# Side-chain edits in a minibinder against TTL4

The target is TTL4, a TPR repeat-containing thioredoxin from the orchid Dendrobium catenatum; the sequence used may represent one domain of it.

Target sequence: MIQAEVDLASGRFNEAVALVERADKHQNNREISAVVRRVKAIASARNKGNEFFKFSKYSEACTAYGEGLHHDPLNAILLCNRAACHSKLGQWEKAIEDCNTVLNLKSSYAKARLRRADCFAKLEKWEASAQDYQILTREFPADEEVAKALLKAKSHLQRKS

Starting binder, 77 residues: MRRSLEERRLPPGFLDPEELEDIISEIRDLLELMLRSGYPRSEAAEVALELIAELVDDPDLQRRVFDIIMEALAASR

Structure prediction before any mutation:
């Protein structure tokens, strides 16, 4: 731990990359090198998308996150970020698809469930929206915004019945 | 420990607890593979620091993530 922190402070990042690359040349570390390269490609795509999103370039951000998803199609961070882009572009069904992929893998991913609930509400799919908000109110009982969103969805359901 | 949904409302570029746990798990799994493959712990730690710097912007959070990962590896012996 302390030695690794000293190495970081001394700018030893380049040496750490070189060490991993040398181990890849020893054949028994091909998997490790592939994972490192994939993580770096994902990080690069995420950072590019984040910058586009920061400047409200939502279509470009969506494309950048999608580039990262070629490396890992089930990456929850990239999927949630792409869903945020789709939502900003008014593409709520596409946002729900990305959220579904995350929730199928990790049913307790609160960010994805919140975004899906919001998108269902935008589509006036109040029963689906209320189901997601209900789960969130159980997990986050002090959150007033979700509680209010749940009540709103329920009021729409009562008007329809 | 209280759970807060507010962090899950932050825009892309901010990591929430679920996203941070995913990063921790991925790096921890890689380091376990490195150790089983015969890498010294010091080399595994250097790779962890590199990847954390790529995935996490906040230096204080980088340190916390690194500590969590290295403690988990020590406990799994």
């Amino acid at each position: 731990m302390i030695q690794a922190e000293v190495d970081l402070a001394s700018g030893r990042f380049n040496e750490a990359v070189a060490l991993v690359e040398r181990a890849d040349k020893h054949q028994n570390n091909r998997e490790i090198s592939a994972v490192v390269r994939r993580v770096k490609a994902i990080a690069s795509a995420r950072n590019k998308g984040n910058e586009f999103f920061k400047f409200s370039k939502y279509s470009e951000a969506c494309t950048a996150y999608g580039e990262g998803l070629h490396h890992d199609p089930l990456n929850a961070i990239l999927l949630c970020n792409r869903a945020a882009c789709h939502s900003k572009l008014g593409q709520w069904e596409k946002a729900i698809e990305d959220c579904n992929t995350v929730l199928n893998l990790k049913s307790s991913y609160a960010k994805a469930r919140l975004r899906r609930a919001d998108c269902f509400a935008k589509l006036e799919k109040w029963e689906a929206s209320a189901q997601d908000y209900q789960i969130l109110t159980r997990e986050f009982p002090a959150d007033e915004e979700v509680a209010k969103a749940l009540l709103k969805a329920k009021s729409h359901l009562q008007r329809k019945s | 420990m209280r759970r807060s949904l507010e962090e899950r409302r932050l825009p892309p570029g901010f990591l929430d607890p679920e996203e941070l746990e995913d990063i921790i798990s991925e790096i921890r799994d890689l380091l376990e593979l490195m150790l089983r493959s015969g890498y010294p712990r010091s080399e595994a730690a250097e790779v962890a620091l590199e990847l954390i710097a790529e995935l996490v912007d906040d230096p204080d959070l980088q340190r916390r993530v690194f500590d969590i990962i290295m403690e988990a590896l020590a406990a799994s012996r």

The site is a long, mostly helical surface. The binder's first helix lies against target Leu114, Phe140 and Asp143, the following loop crosses target Phe53, and its second and third helices cover the target from Ile32 to Arg46. All structures and binding effects described here are computed, and none is an experimental observation.

Each candidate is built on and compared with the reference, the best design so far. Edited residues always belong to the binder, and the residues they touch to the target.

## Candidate 1

The edits are serine 4 to isoleucine and leucine 51 to asparagine. Ser4 grazes target Phe140, and Leu51 rests on Val39. Under these edits, predicted affinity goes down sharply. Asn51 only brushes target Val39 and Lys40, Ile4 grazes Asp143, and the binder shifts. A polar amide probably covers valine poorly, though neither edit is tested alone.

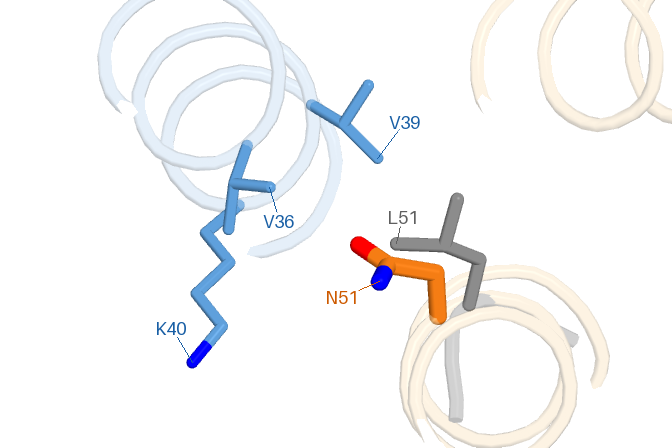
Leucine 51 to asparagine near target Val39 and Lys40, with the old side chain gray, the new one orange and target residues blue. In every panel, a dashed line is a polar contact in that particular model; the text follows the consensus of the predictions, so the two can differ.

## Candidate 2

Arginine 2 goes to glycine and proline 12 to valine. Arg2 has no stable partner, while Pro12 sits against target Phe53, Asn81 and Ala84. This form is predicted to grip the target about as tightly. Val12 keeps Phe53 and Asn81 and trades Ala84 for Asn50, suggesting that another compact side chain fits here. The reference stands.

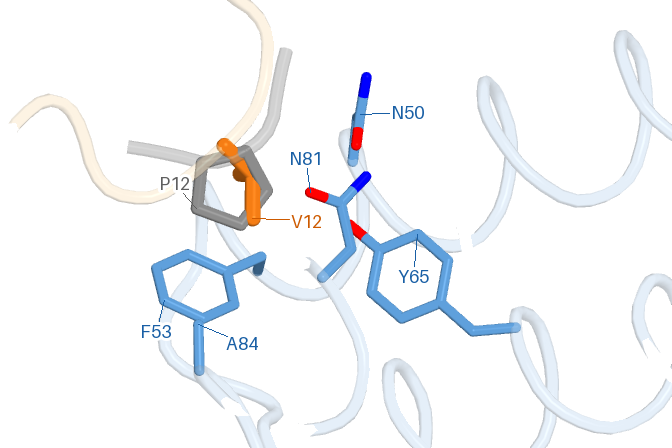
Proline 12 to valine among target Asn50, Phe53, Asn81 and Ala84.

## Candidate 3

The edits are leucine 5 to phenylalanine, glycine 13 to leucine and glutamate 18 to methionine. Leu5 contacts target Leu114, Phe140, Asp143 and Val146, Gly13 grazes Asn50, and Glu18 lies on Tyr109. Once these are in the sequence, affinity is expected to be lower. Phe5 keeps the same partners, Leu13 finds none and Met18 adds Ser108. However, the binder moves, and its Arg9 loses the salt bridge to target Asp143. Added bulk may be responsible.

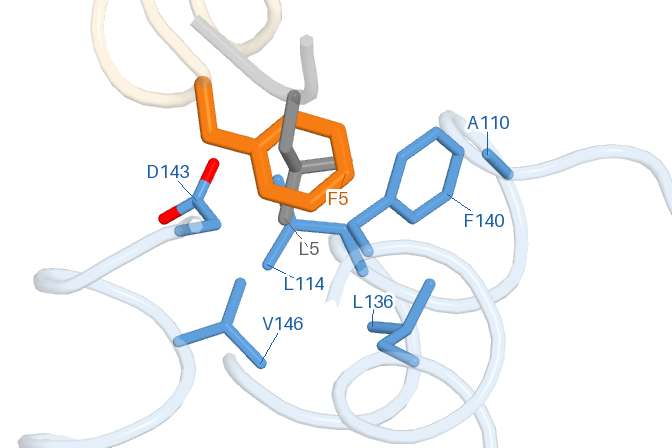
Leucine 5 to phenylalanine beside target Leu114, Phe140, Asp143 and Val146.

## Candidate 4

Proline 12 goes to leucine, leucine 55 to phenylalanine and valine 56 to glutamine. Pro12 occupies the target's Phe53 patch, Leu55 covers Val39 and Ala43 with a backbone hydrogen bond to Arg46, and Val56 grazes Arg46. With these introduced, modelled affinity falls. Leu12 exchanges Ala84 for Tyr65, Phe55 touches Ala43 and Arg46 without Val39 or the hydrogen bond, and Gln56 has no partner. Leucine may be too large at position 12, but the effects cannot be separated.

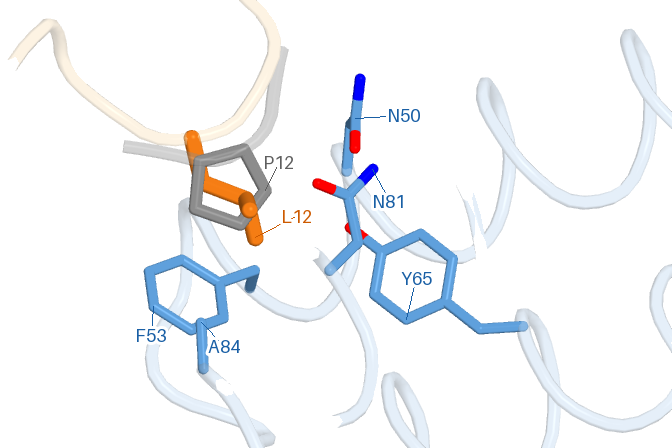
Proline 12 to leucine near target Phe53, Tyr65, Asn81 and Ala84.

## Candidate 5

The edits are glutamate 26 to leucine, leucine 30 to valine and methionine 34 to tryptophan. Glu26 meets target Val39, Leu30 meets Ile32 and Val35, and Met34 meets Ile32. In this variant, computed recognition of the target is poorer. Leu26 retains Val39, but Val30 touches only Val35 and Trp34 moves to Val20. Both thus leave target Ile32, a plausible loss of hydrophobic burial.

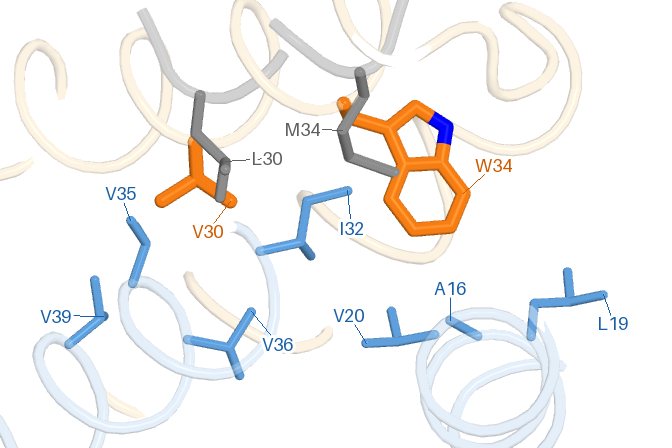
Leucine 30 to valine and methionine 34 to tryptophan, with target Val20, Ile32 and Val35.

## Candidate 6

Arginine 8 goes to glutamate, leucine 15 to arginine and leucine 55 to methionine. Arg8 lies on target Ala110, Lys111 and Phe140, Leu15 brushes Arg46 and Ile77, and Leu55 contacts Val39, Ala43 and Arg46. With these edits, predicted affinity falls steeply. Glu8 loses Phe140, Arg15 has no steady contact, Met55 retains only Ala43, and the binder is displaced. Reduced nonpolar packing at several places probably contributes.

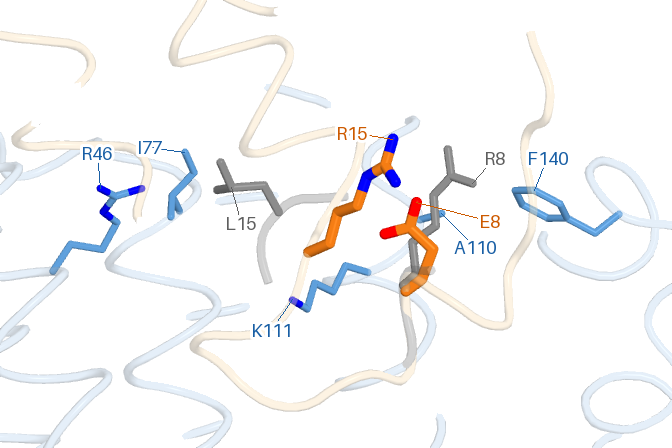
Arginine 8 to glutamate and leucine 15 to arginine, with target Arg46, Ile77, Lys111 and Phe140.

## Candidate 7

The edits are arginine 9 to tryptophan, leucine 30 to methionine and phenylalanine 66 to leucine. Arg9 touches target Leu114 and Glu145 and forms a salt bridge with Asp143. Leu30 covers Ile32 and Val35, and Phe66 has no target partner. Under these edits, computed affinity goes down greatly. Trp9 keeps only Leu114, Met30 only Val35, Leu66 stays off the interface, and the binder shifts. Removing a positive charge beside two acidic residues is a likely cost.

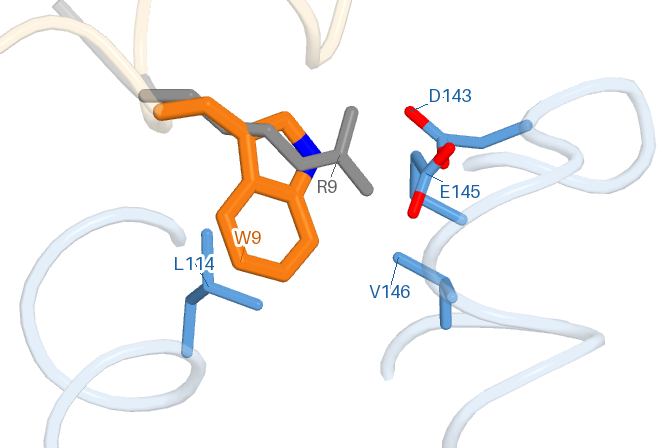
Arginine 9 to tryptophan near target Leu114, Asp143 and Glu145.

## Candidate 8

Serine 25 goes to glutamate and glutamate 26 to methionine. Ser25 makes no lasting contact, and Glu26 lies on target Val39. This form is predicted to grip the target more tightly. Glu25 forms a salt bridge with Lys106, and Met26 spans Val39 and Ile42. Binder Glu18 also gains hydrogen bonds to the backbone of target Ala110 and Lys111. Charge pairing and wider hydrophobic coverage could both help; leucine at 26 reached only Val39 in candidate 5. Both edits enter the reference.

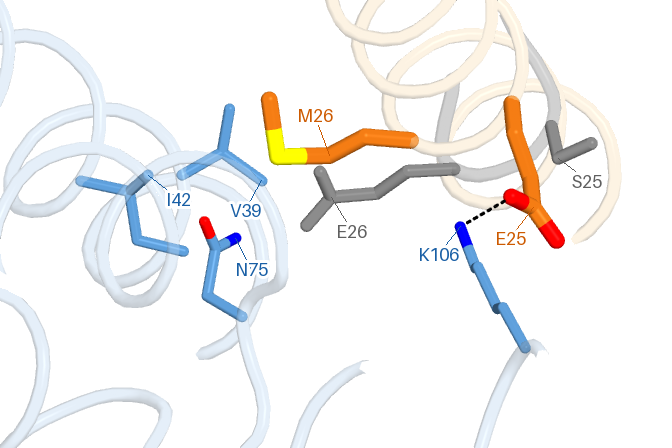
Serine 25 to glutamate and glutamate 26 to methionine, with target Val39, Ile42 and Lys106.

## Candidate 9

The edits are leucine 33 to methionine, serine 37 to alanine and leucine 51 to asparagine. Leu33 and Ser37 touch target Ile32, and Leu51 touches Val39. Once these are present, affinity is expected to be lower. Met33 adds Glu31 and Val35, Ala37 meets Asn28, and Asn51 still reaches Val39. The contacts do not explain the decline, although the polar Asn51, shared with candidate 1, is a suspect.

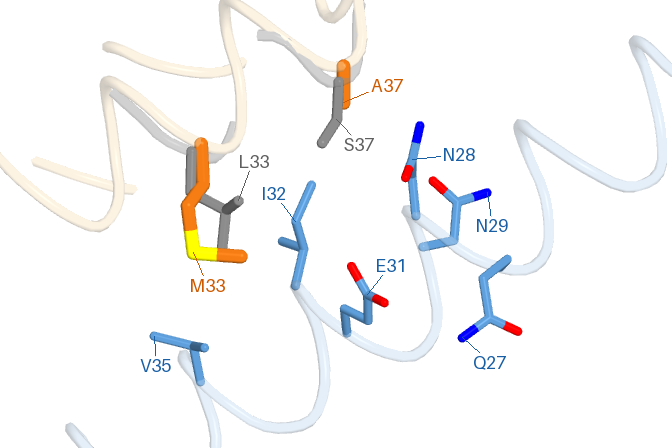
Leucine 33 to methionine and serine 37 to alanine, with target Asn28, Glu31, Ile32 and Val35.

## Candidate 10

Arginine 9 goes to alanine and glycine 13 to serine. Arg9 now pairs with both target Asp143 and Glu145 and rests on Leu114, while Gly13 grazes Asn50. With these introduced, modelled affinity falls. Ser13 gains a backbone hydrogen bond to target Arg46, but Ala9 only brushes its neighbors. As with tryptophan, the missing positive charge is a likely explanation.

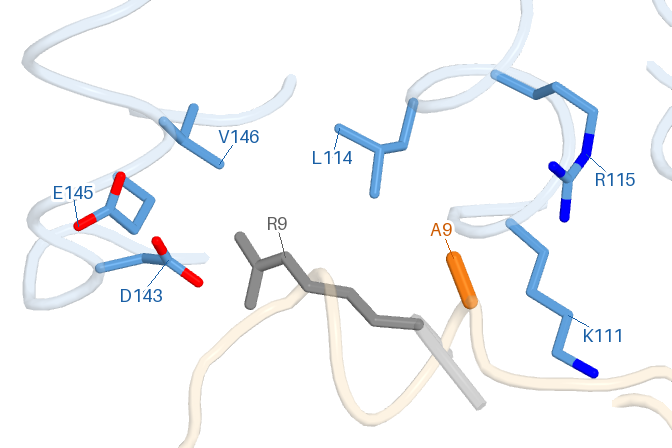
Arginine 9 to alanine near target Leu114, Asp143 and Glu145.

## Candidate 11

The edits are proline 12 to tryptophan, glycine 38 to tyrosine and glutamate 43 to alanine. Only Pro12 has steady partners, target Phe53, Asn81 and Ala84. In this variant, predicted recognition is far poorer. Trp12 leaves Asn81 and Ala84 to lie on Phe53 and Lys54, Tyr38 makes no contact, and Ala43 grazes target Leu19. The binder moves, and its Arg9 parts from target Asp143. The indole ring probably exceeds the available space.

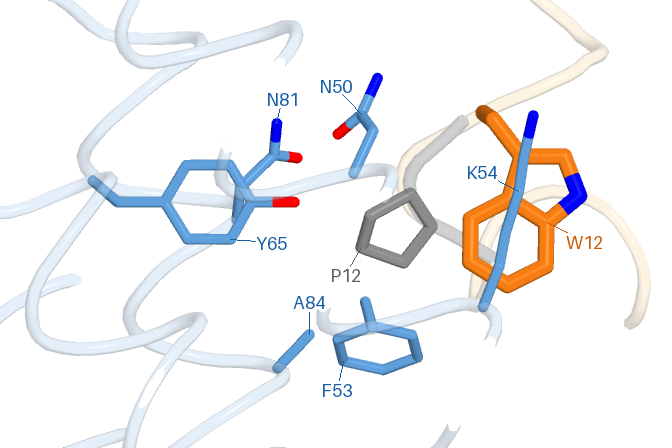
Proline 12 to tryptophan near target Phe53, Lys54, Asn81 and Ala84.

## Candidate 12

Arginine 8 goes to phenylalanine, isoleucine 24 to valine and leucine 55 to phenylalanine. In this reference Arg8 touches only target Lys111, Ile24 has no partner, and Leu55 contacts Ala43 and Arg46. With these edits, computed affinity rises. Phe8 covers Ala110, Lys111 and Phe140, and Val24 stays off the interface. Phe55 spans Val39, Ile42, Ala43 and Arg46, keeping the backbone hydrogen bond to Arg46. Both rings plausibly bury more nonpolar surface. Phe55 also appears in candidate 4, with fewer partners and a poorer prediction, so any benefit may depend on its surroundings. All three edits are carried forward.

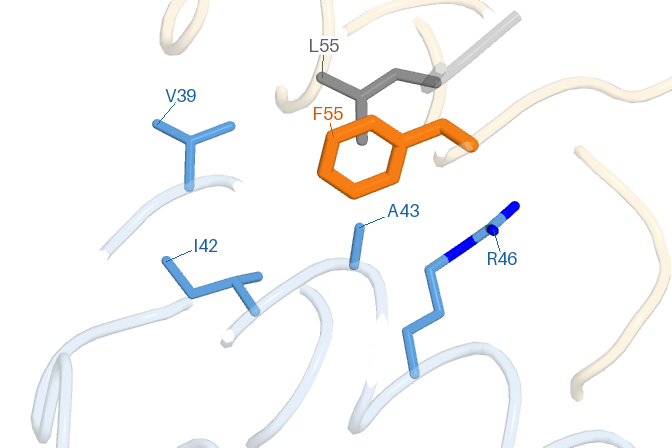
Leucine 55 to phenylalanine against target Val39, Ile42, Ala43 and Arg46.

## Candidate 13

The edits are leucine 5 to asparagine, glutamate 19 to tyrosine and leucine 33 to isoleucine. Leu5 contacts target Leu114, Phe140 and Asp143, Glu19 pairs with Arg46 and touches Ile77, and Leu33 meets Glu31 and Ile32. Under these edits, predicted affinity goes down sharply. Asn5 leaves Leu114 and Phe140 and hydrogen-bonds to the Ala142 backbone. Tyr19 swaps the salt bridge for a hydrogen bond to Asn81, and Ile33 only skims Ile32. The new hydrogen bonds apparently cannot replace the lost packing and charge pair.

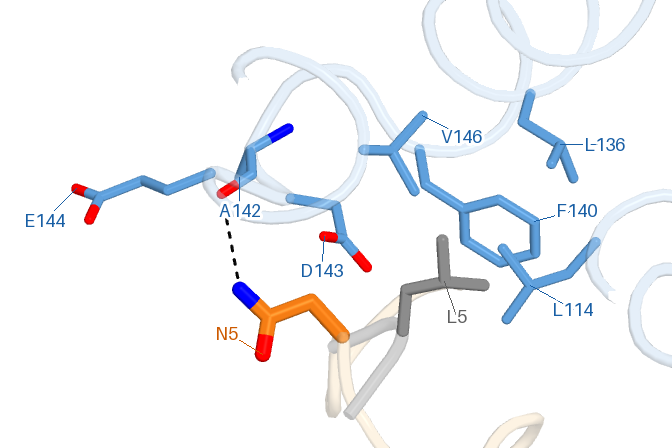
Leucine 5 to asparagine near target Leu114, Phe140, Ala142 and Asp143.

## Candidate 14

Proline 11 goes to glutamate, serine 37 to glycine and leucine 49 to methionine. Pro11 lies on target Phe53, Ser37 on Asn28, and Leu49 has no partner. This form is predicted to grip the target about as tightly. Glu11 keeps Phe53 and adds a salt bridge to Lys88, Gly37 grazes Asn28, and Met49 makes no contact. The new charge pair may be too exposed to water to contribute much. The reference is retained.

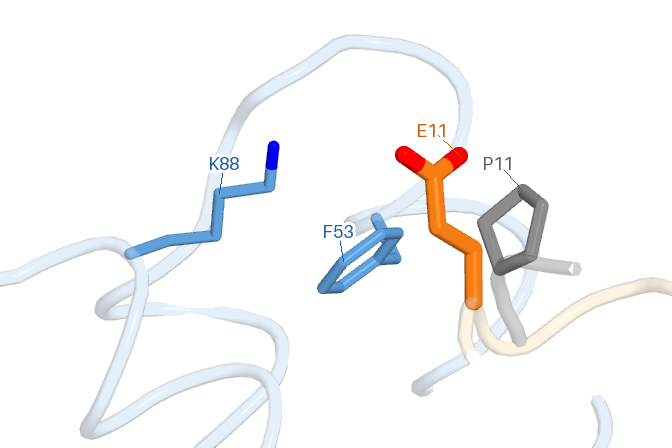
Proline 11 to glutamate with target Phe53 and Lys88.

## Candidate 15

The edits are serine 37 to threonine, serine 42 to asparagine and leucine 49 to proline. Only Ser37 touches the target, at Asn28. Once these are in the sequence, affinity is expected to be essentially unchanged. Thr37 adds a backbone hydrogen bond with Asn28, while binder Asn42 and Pro49 have no partners. These positions seem peripheral, and the edits are not kept.

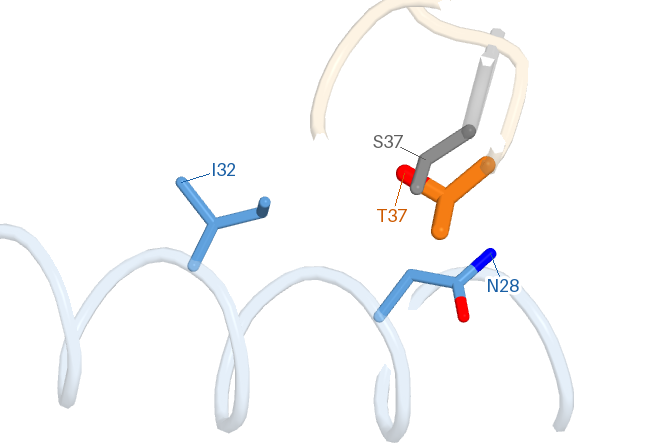
Serine 37 to threonine beside target Asn28 and Ile32.

## Candidate 16

Leucine 5 goes to valine, leucine 35 to alanine and leucine 49 to valine. Leu5 contacts target Leu114, Phe140 and Asp143, and the other two have no steady partners. With these introduced, modelled affinity holds roughly steady. Val5 trades Leu114 for Val146, while binder Ala35 and Val49 stay off the interface. A smaller aliphatic side chain apparently suffices at position 5. The reference stands.

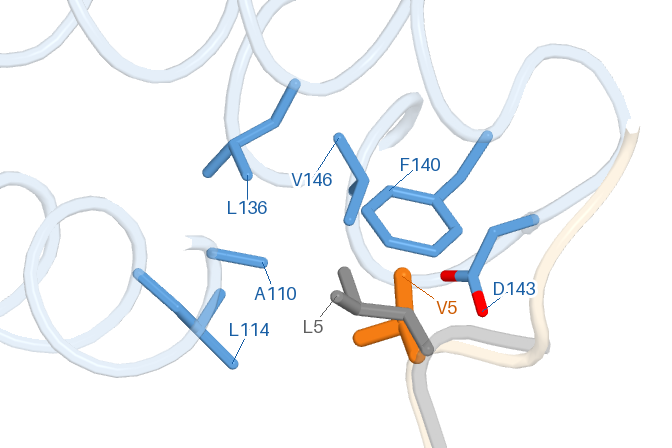
Leucine 5 to valine among target Leu114, Phe140, Asp143 and Val146.

## The final design and what TTL4 favors

Candidate 12 is the best design overall, with a confidently modelled interface and much better predicted binding than the start. It carries Phe8, Val24, Glu25, Met26 and Phe55.

Final sequence: MRRSLEEFRLPPGFLDPEELEDIVEMIRDLLELMLRSGYPRSEAAEVALELIAEFVDDPDLQRRVFDIIMEALAASR

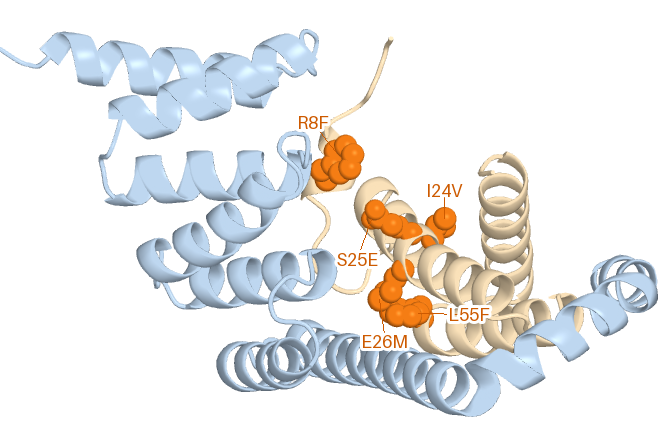
The final complex, with the target pale blue, the binder pale orange and side chains that differ from the start as orange spheres.

Because edits always come in groups, preferences at single positions are inferences. The predictions favor hydrophobic coverage of two target patches. Around target Phe140, they favor leucine or valine at binder position 5 and phenylalanine at 8. Along target Ile32 to Ala43, they favor binder Met26, Leu30, Leu33, Met34, Leu51 and, in this setting, Phe55. Between the patches, position 12 suits a compact proline or valine against target Phe53.

The predictions also favor complementary charges: binder Arg9 at target Asp143 and Glu145, binder Glu19 at target Arg46, and binder Glu25 at target Lys106. They disfavor designs with asparagine at 5 or 51, glutamate at 8, bulky residues at 12, loss of Arg9, or less coverage of target Ile32. Added polar contacts at binder positions 11 and 37 come with no clear predicted gain.